# Tuning a nanobody against a DUF1871 protein

The surface this nanobody covers is mostly helical and rich in aspartate and glutamate, with hydrophobic side chains set among the acids. It belongs to a DUF1871 domain-containing protein from Acinetobacter pragensis.

Target sequence: MILKIYDPFYEASMNSEERSELFIQQIQNVLLHDWDPLNIRKNSSMQDEYDAYIVDVLDILEDENATAAEIAHCLQEIEHEFLGLKKPTDRAEKAAAKIWQHFENFIA

Starting nanobody: EVQLVESGGGLVQAGESLRLSCAASGSTSGFTRMGWYRQPPGKQREGVAAINSYGAPIYAESVKGRFAISKANAKNTVYLQMNSLRPEDTAVYYCKVSRSRTSYWGQGTQVTVSS

Predicted starting complex, target first:
């Protein structure tokens, strides 16, 4: 993108629908590129594998008392309970922190 | 308060099917994730299947292709169709629903699969 040095006024000129679409894409990108517990980010046929979890993140963020830790716990539950990934890592916490940063920018 | 009642468990032969139901009552609006967990004999509880507020399912790898989760929002009920059952599916199955920051659990229903 030609606008790599971020111009905060570019985002401010977007309507609310465009801002919401950008935020959803940001969540999608974090889940695929930063979280990626199945290590599928380079598999061109699986780029949407984590898209269902975007809704789980958004459901957490609808609560006015939401925290980045709740996002991390949600991702950890998926890893541990459904994907069988029992080894402790900081993957979910790092992904949650990035999502939280995008959320703070979204609501600013 | 929310009460969850599981039903549909029982004793079946390997290869047979069962359908579990979990009916929620009480203050039932605003559920987000609903799902099924199981505790095999002598093991820790594990996730089986869950369905989010959009209706998208997630499955444990061991049950993919054999189990199907669904929900009936008007009835506040989540279902688990279990096909091609195996002895390793033997467990107490628990319904779990989430709302905001709170999760609610059922008391469990026994599923036993004999060879």
């Amino acid at each position: 993108m030609i606008l790599k040095i971020y111009d905060p006024f570019y985002e401010a000129s977007m309507n609310s629908e465009e801002r919401s679409e950008l935020f959803i894409q940001q969540i999608q990108n974090v889940l695929l590129h930063d979280w990626d517990p199945l290590n599928i980010r380079k598999n061109s046929s699986m780029q949407d594998e984590y898209d269902a979890y975007i809704v789980d993140v958004l459901d957490i963020l609808e609560d006015e008392n939401a925290t980045a830790a709740e996002i991390a716990h949600c991702l950890q539950e998926i890893e541990h309970e459904f994907l069988g990934l029992k080894k402790p890592t900081d993957r979910a916490e790092k992904a949650a922190a990035k999502i939280w940063q995008h959320f703070e920018n979204f609501i600013a | 308060e929310v009460q969850l009642v599981e039903s549909g468990g029982g004793l079946v032969q390997a290869g047979e099917s069962l359908r579990l139901s979990c009916a929620a009552s009480g203050s039932t609006s605003g559920f987000t994730r609903m799902g099924w967990y199981r505790q095999p004999p002598g093991k820790q509880r594990e996730g089986v299947a869950a369905i989010n507020s959009y209706g998208a399912p997630i499955y444990a790898e061991s049950v993919k292709g054999r189990f199907a989760i669904s929900k009936a929002n008007a009835k506040n009920t989540v279902y688990l169709q279990m096909n091609s059952l195996r002895p390793e599916d033997t467990a107490v199955y628990y319904c779990k629903v989430s709302r905001s920051r709170t999760s609610y659990w059922g008391q469990g229903t026994q599923v036993t699969v004999s060879s």

Structures here are computed, and each rise or fall in binding is a model's assessment of the predicted interface, not a measurement. Numbering runs sequentially along each chain, without an antibody scheme.

Each trial changes two nanobody positions in the reference, the best design so far. The changes carry forward only if computed binding goes up.

## Trial 1: Positions 53 and 96

What happens with S to V at position 53 and K to R at position 96? In CDR2, S53 hydrogen-bonds to target D59; in CDR3, K96 forms a salt bridge with target E77.

Result: Computed binding goes down sharply, and the model cannot place the nanobody reliably. Valine lacks serine's hydroxyl, and arginine keeps the charge in a larger shape. Either could be responsible.

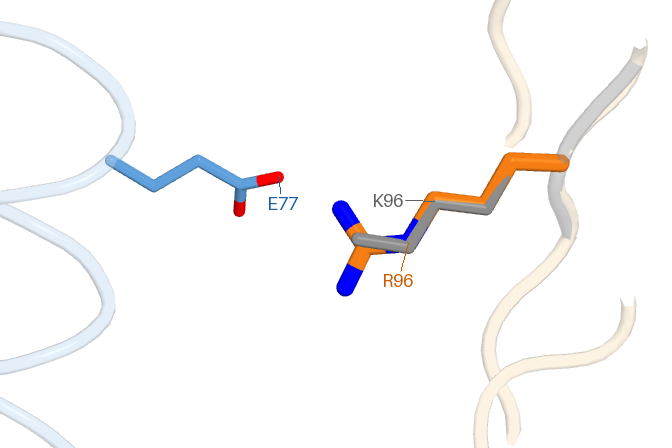
K to R at position 96, overlaid on the earlier pose near target E77, with the old side chain gray, the new one orange and the target blue. Throughout, dashed lines are the polar contacts of just the one model drawn; only those that persist from model to model count as bonds in the text.

## Trial 2: Positions 54 and 98

How does the design respond to Y to R at position 54 and S to W at position 98? Y54 rests against target V55, while S98 in CDR3 has no consistent partner.

Result: Computed binding goes up, making this the reference. R54 still touches V55, W98 lies against target E77, and the nanobody's R101 reaches target N65. The broad tryptophan ring and the extra positive charge near an acidic surface may both help.

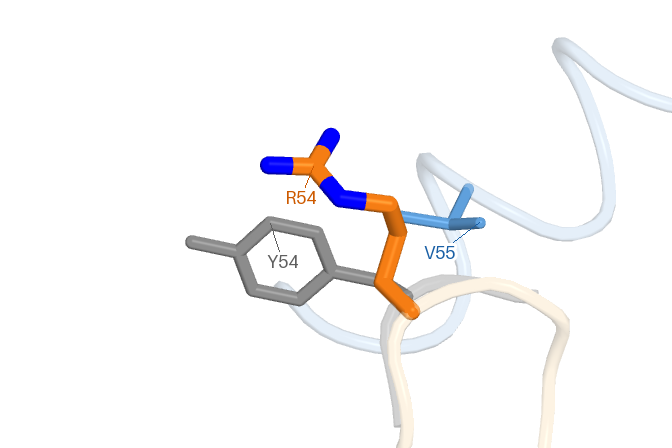
Y to R at position 54, with target V55.

## Trial 3: Positions 99 and 100

What follows from R to Q at position 99 and S to L at position 100, both in CDR3? R99 makes no lasting target contact, and S100 hydrogen-bonds to target D63.

Result: There is a large drop in computed binding. Q99 also lacks a partner. L100 touches target I60 and D63 without the hydrogen bond, and the nanobody's R101 stops packing against D63. Giving up a hydroxyl and a positive charge probably suits this acidic edge poorly.

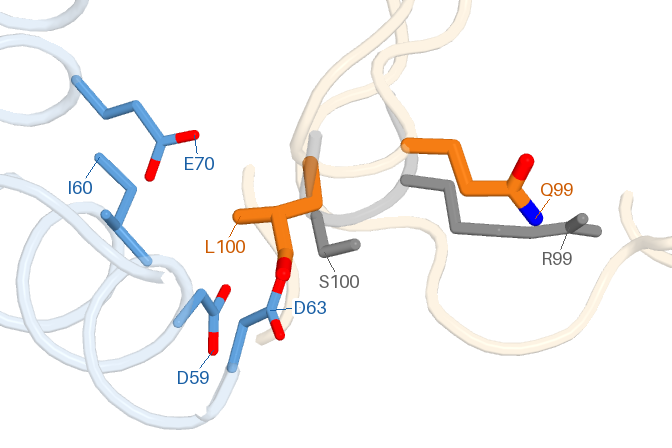
R to Q at position 99 and S to L at position 100, with target D59, I60, D63 and E70.

## Trial 4: Positions 50 and 56

What does A to Y at both positions 50 and 56 do? In CDR2, A50 touches target F82, and A56 just grazes target A52.

Result: Computed binding goes up substantially, and both tyrosines join the reference. Y50 packs against target F82 and D56 and hydrogen-bonds to D56, while Y56 meets target V55. The nanobody's R33 switches its salt bridge from D56 to target E77. The rings likely fill space the alanines left open, though their separate contributions are unknown.

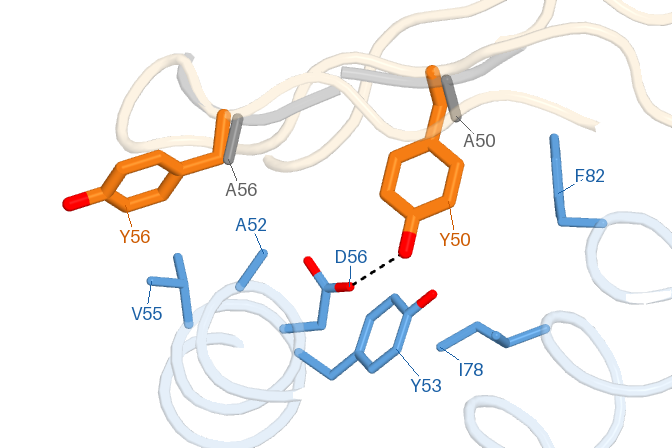
A to Y at positions 50 and 56, with target A52, Y53, V55, D56, I78 and F82.

## Trial 5: Positions 32 and 100

Where do T to V at position 32 and S to H at position 100 lead? T32 in CDR1 leans on target D59, and S100 bonds to target D63.

Result: Computed binding goes down steeply. V32 still touches D59, but H100 bonds to the D59 backbone instead of D63. The nanobody's W98 loses its packing and a hydrogen bond with target E77, while its R33 regains target D56. A shift in CDR3 may account for the decline.

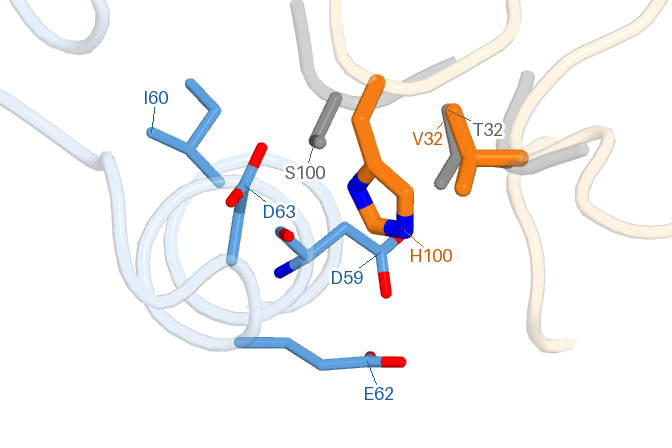
T to V at position 32 and S to H at position 100, with target D59, I60, E62 and D63.

## Trial 6: Positions 52 and 54

What is the effect of N to M at position 52 and R to F at position 54? Both original residues touch target V55, and N52 also hydrogen-bonds to the backbone of target A52.

Result: No dependable pose emerges, and computed binding goes far down. Methionine cannot reproduce the amide's hydrogen bond. Since position 54 held an aromatic ring at the start, position 52 is the likelier cause, although the lost charge may matter too.

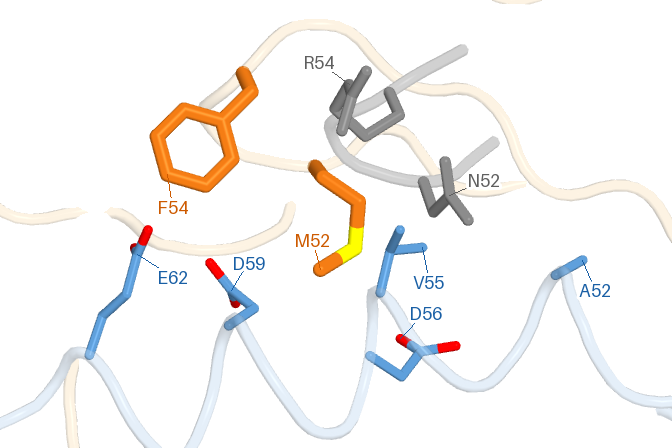
N to M at position 52 and R to F at position 54, with target A52, V55, D56, D59 and E62.

## Trial 7: Positions 50 and 53

How do Y to R at position 50 and S to I at position 53 fare? Y50 spans target D56 and F82, and S53 bonds to target D59.

Result: Computed binding falls heavily, leaving the complex uncertain. Arginine could in principle pair with D56, but may cover F82 less well than a ring. Isoleucine offers D59 no hydrogen bond.

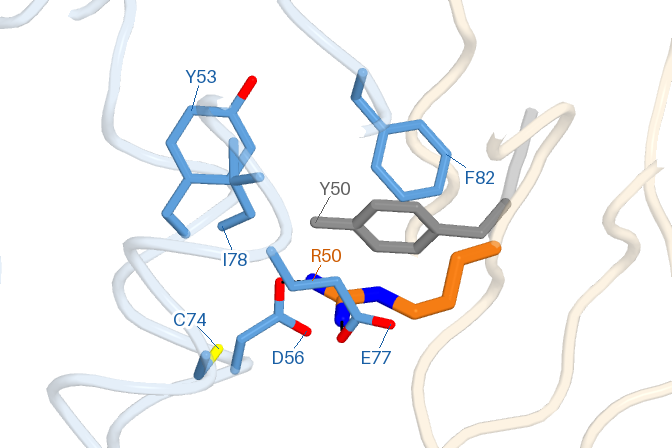
Y to R at position 50, with target Y53, D56, C74, E77, I78 and F82.

## Trial 8: Positions 32 and 50

What comes of T to R at position 32 and Y to F at position 50? T32 contacts target D59; Y50 packs against target F82 and bonds to target D56.

Result: Down goes computed binding, by a wide margin and without a trustworthy pose. Phenylalanine removes only the hydroxyl, which suggests that the D56 bond matters. However, a long arginine at position 32 could also crowd the interface.

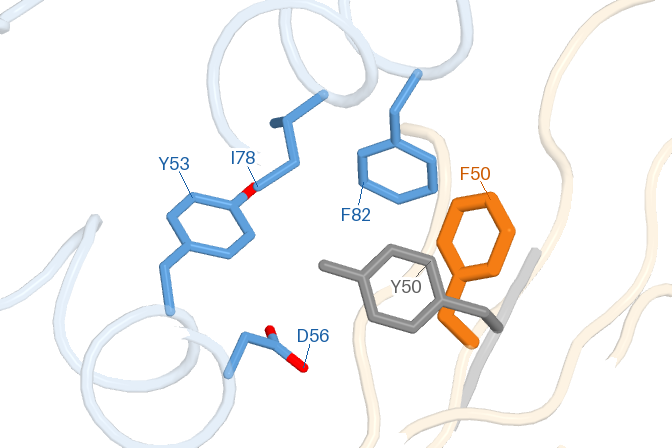
Y to F at position 50, with target Y53, D56, I78 and F82.

## Trial 9: Positions 32 and 53

How does the interface take T to H at position 32 and S to Y at position 53? T32 touches target D59, and S53 hydrogen-bonds to it.

Result: Computed binding goes down a long way. H32 now bonds to D59, while the new tyrosine only brushes target V55. Some contacts form elsewhere, but nanobody G47 loses target E81 and nanobody I58 loses target F82. The bulkier pair may nudge the whole binder out of place.

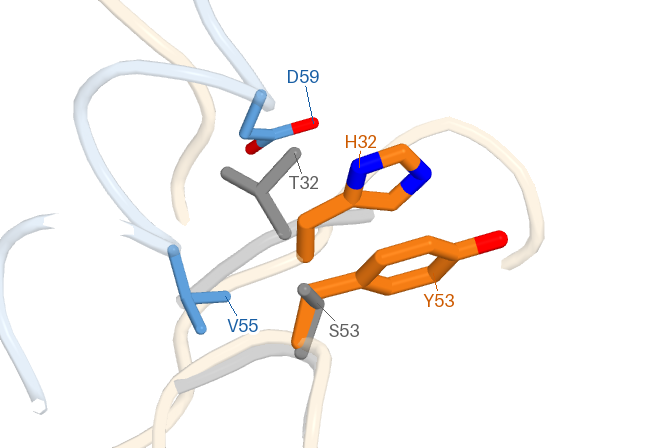
T to H at position 32 and S to Y at position 53, with target V55 and D59.

## Trial 10: Positions 31 and 57

What about F to I at position 31 in CDR1 and P to E at position 57 in CDR2? Neither original residue touches the target consistently.

Result: Computed binding goes up, so this variant becomes the reference. Neither new residue finds a regular partner. Nanobody N52 gains a hydrogen bond to target D56, while nanobody R33 loses its firm contacts and S100 its bond to target D63. The contacts do not explain the gain; altered loop shape is one possibility.

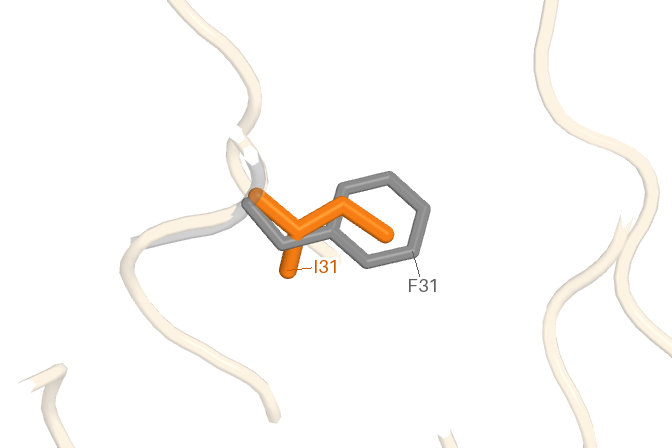
F to I at position 31, with no target residue close enough to draw.

## Trial 11: Positions 33 and 58

What happens with R to Y at position 33 and I to Y at position 58? R33 in CDR1 now only skims target D56, C74 and E77. I58 in CDR2 nestles against target Y53 and F82.

Result: The pose becomes unreliable, and computed binding goes down markedly. Two rings may be too bulky here, and even a loosely engaged arginine may supply useful charge.

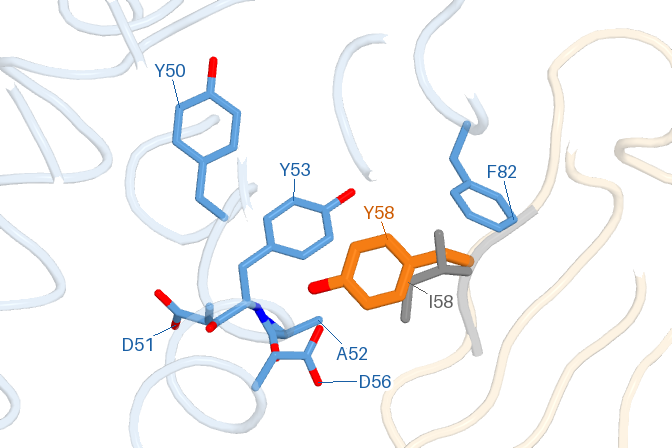
I to Y at position 58, overlaid on the earlier pose, with target Y50, D51, A52, Y53, D56 and F82.

## Trial 12: Positions 53 and 59

What do S to G at position 53 and Y to F at position 59 bring? S53 bonds to target D59, and the nanobody's Y59 lightly touches target F82.

Result: A steep fall in computed binding follows. G53 makes only faint contact with target V55 and D59, F59 has no stable partner, and nanobody W98 loses target E77. Glycine adds no bulk, so the missing serine hydrogen bond is a plausible cause.

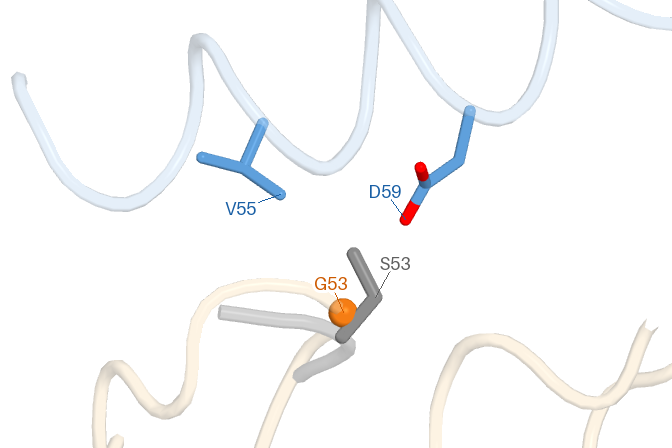
S to G at position 53, with target V55 and D59.

## Trial 13: Positions 33 and 58

What is the response to R to K at position 33 and I to V at position 58? R33 sits loosely near target D56, C74 and E77, while I58 contacts target Y53 and F82.

Result: Computed binding stays about level, and the reference stands. K33 forms a salt bridge with D56, V58 keeps both aromatic partners, and nanobody Y56 adds target D51. Preserving the charge and the branched hydrophobic shape appears sufficient.

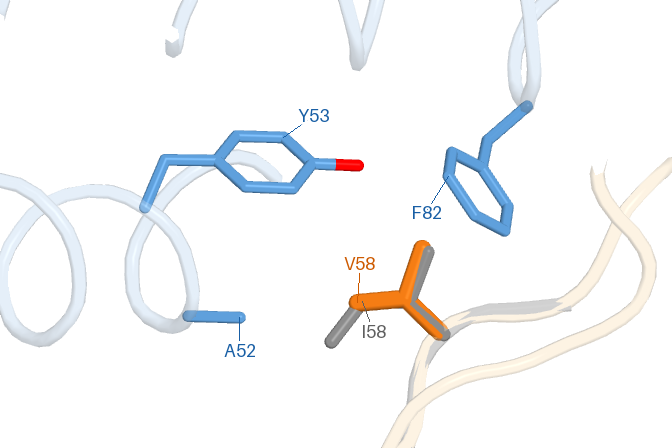
I to V at position 58, with target A52, Y53 and F82.

## Trial 14: Positions 32 and 50

How do T to A at position 32 and Y to W at position 50 play out? T32 rests on target D59, and Y50 bridges target D56 and F82.

Result: Computed binding goes down sharply, with no convincing placement. Tryptophan is wider and holds its hydrogen-bond donor elsewhere, so it may not fit tyrosine's site. Trimming position 32 could contribute as well.

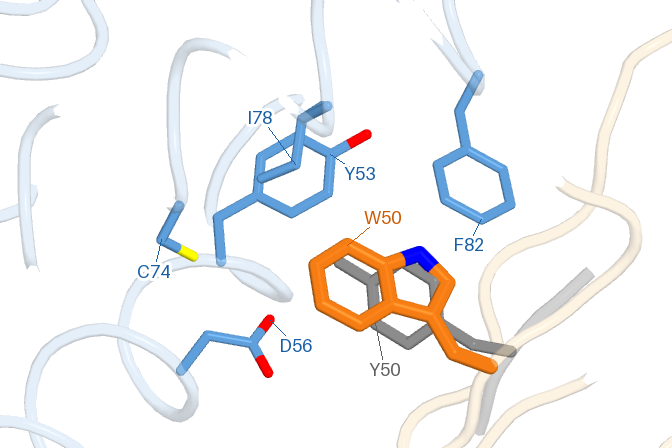
Y to W at position 50, with target Y53, D56, C74, I78 and F82.

## Trial 15: Positions 56 and 58

What follows from Y to N at position 56 and I to L at position 58? Y56 covers target A52 and V55, and I58 touches target Y53 and F82.

Result: Computed binding goes down. N56 keeps only A52, and L58 keeps only Y53. Each loses a hydrophobic partner, probably because asparagine is smaller and polar, and leucine branches farther from the backbone.

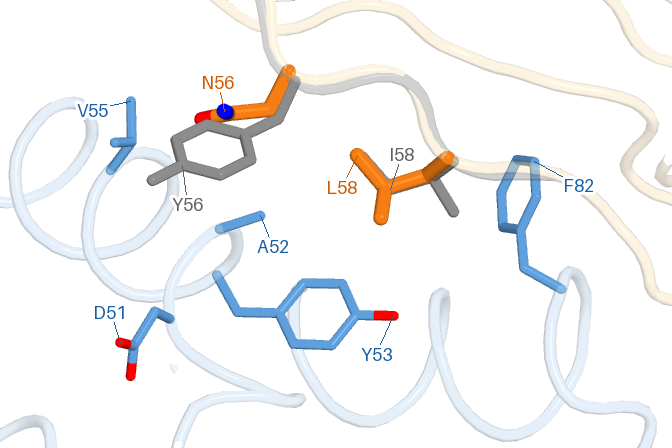
Y to N at position 56 and I to L at position 58, with target D51, A52, Y53, V55 and F82.

## Trial 16: Positions 33 and 50

What do R to K at position 33 and Y to T at position 50 do together? R33 grazes target D56, C74 and E77; Y50 engages D56 and F82.

Result: Computed binding drops considerably. K33 pairs with D56, but T50 touches only F82. Nanobody Y37 loses F82, G47 loses target E81, and W98 loses its bond to E77. Since K33 is tolerated in trial 13, removing the tyrosine is the likely cause.

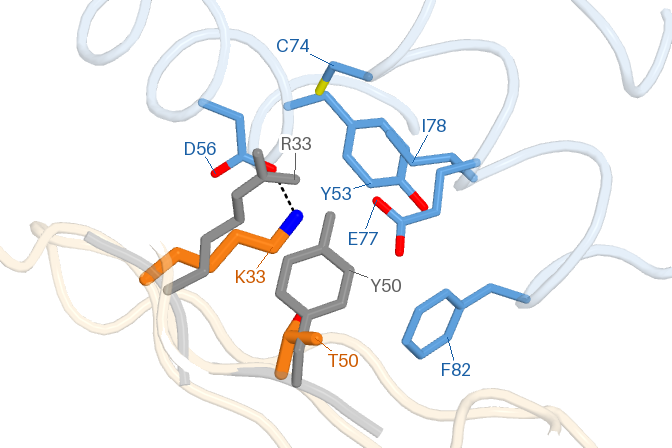
R to K at position 33 and Y to T at position 50, with target Y53, D56, C74, E77, I78 and F82.

## Trial 17: Positions 33 and 96

How does the design handle R to F at position 33 and K to Y at position 96? R33 lies near target D56, C74 and E77, and K96 forms a salt bridge with E77.

Result: Computed binding goes far down, and the model settles on no credible pose. Removing two positive charges beside these acids, including the salt bridge, is a reasonable explanation, as is crowding.

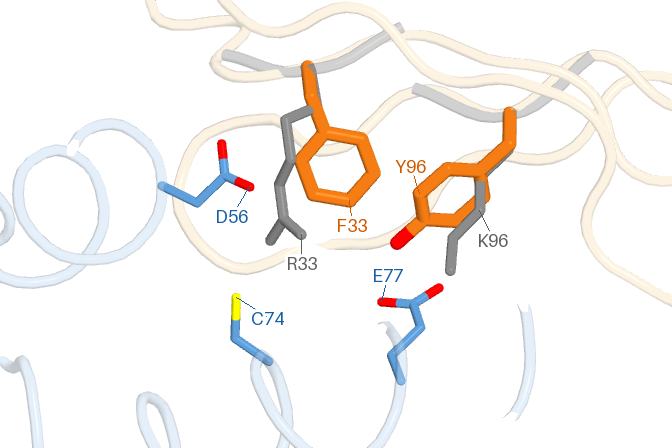
R to F at position 33 and K to Y at position 96, overlaid on the earlier pose, with target D56, C74 and E77.

## What this target wants from a binder

The best design comes from trial 10 and carries the changes from trials 2, 4 and 10: I31, Y50, R54, Y56, E57 and W98. Its computed binding is far above the start's, and its interface is predicted with confidence.

Final nanobody: EVQLVESGGGLVQAGESLRLSCAASGSTSGITRMGWYRQPPGKQREGVAYINSRGYEIYAESVKGRFAISKANAKNTVYLQMNSLRPEDTAVYYCKVWRSRTSYWGQGTQVTVSS

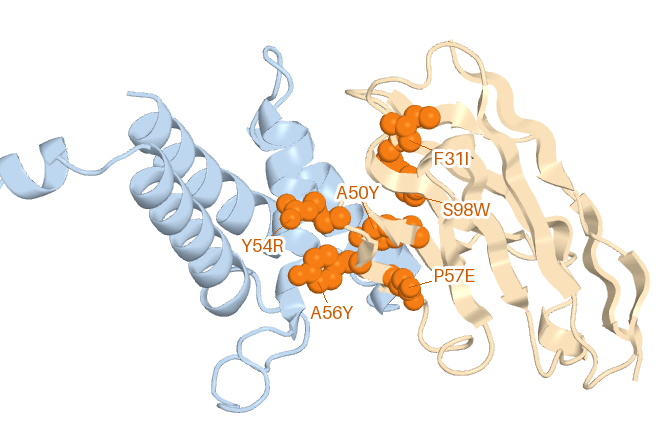
The final complex, with the target pale blue, the nanobody pale orange and the side chains that differ from the start as orange spheres.

The predictions favor covering the target's hydrophobic residues while giving the neighboring acids polar partners. Tyrosine at binder position 50 does both, at target F82 and D56. Framework Y37 likewise serves target F82 and E77. Binder Y56 covers target A52 and V55, and isoleucine or valine at position 58 fits against target Y53 and F82.

Compact polar residues suit the middle: binder N52 for the target's A52 backbone and D56, and binder T32 and S53 for target D59. Binder K96 and W98 engage target E77, R101 pairs with target E70, and position 33 appears to prefer a positive charge.

Because changes come in pairs, individual preferences remain inferences. Still, the predictions argue against replacing binder Y50 or S53, putting rings at position 33, enlarging S100, or trading polar and charged partners of the target's acids for hydrophobic bulk.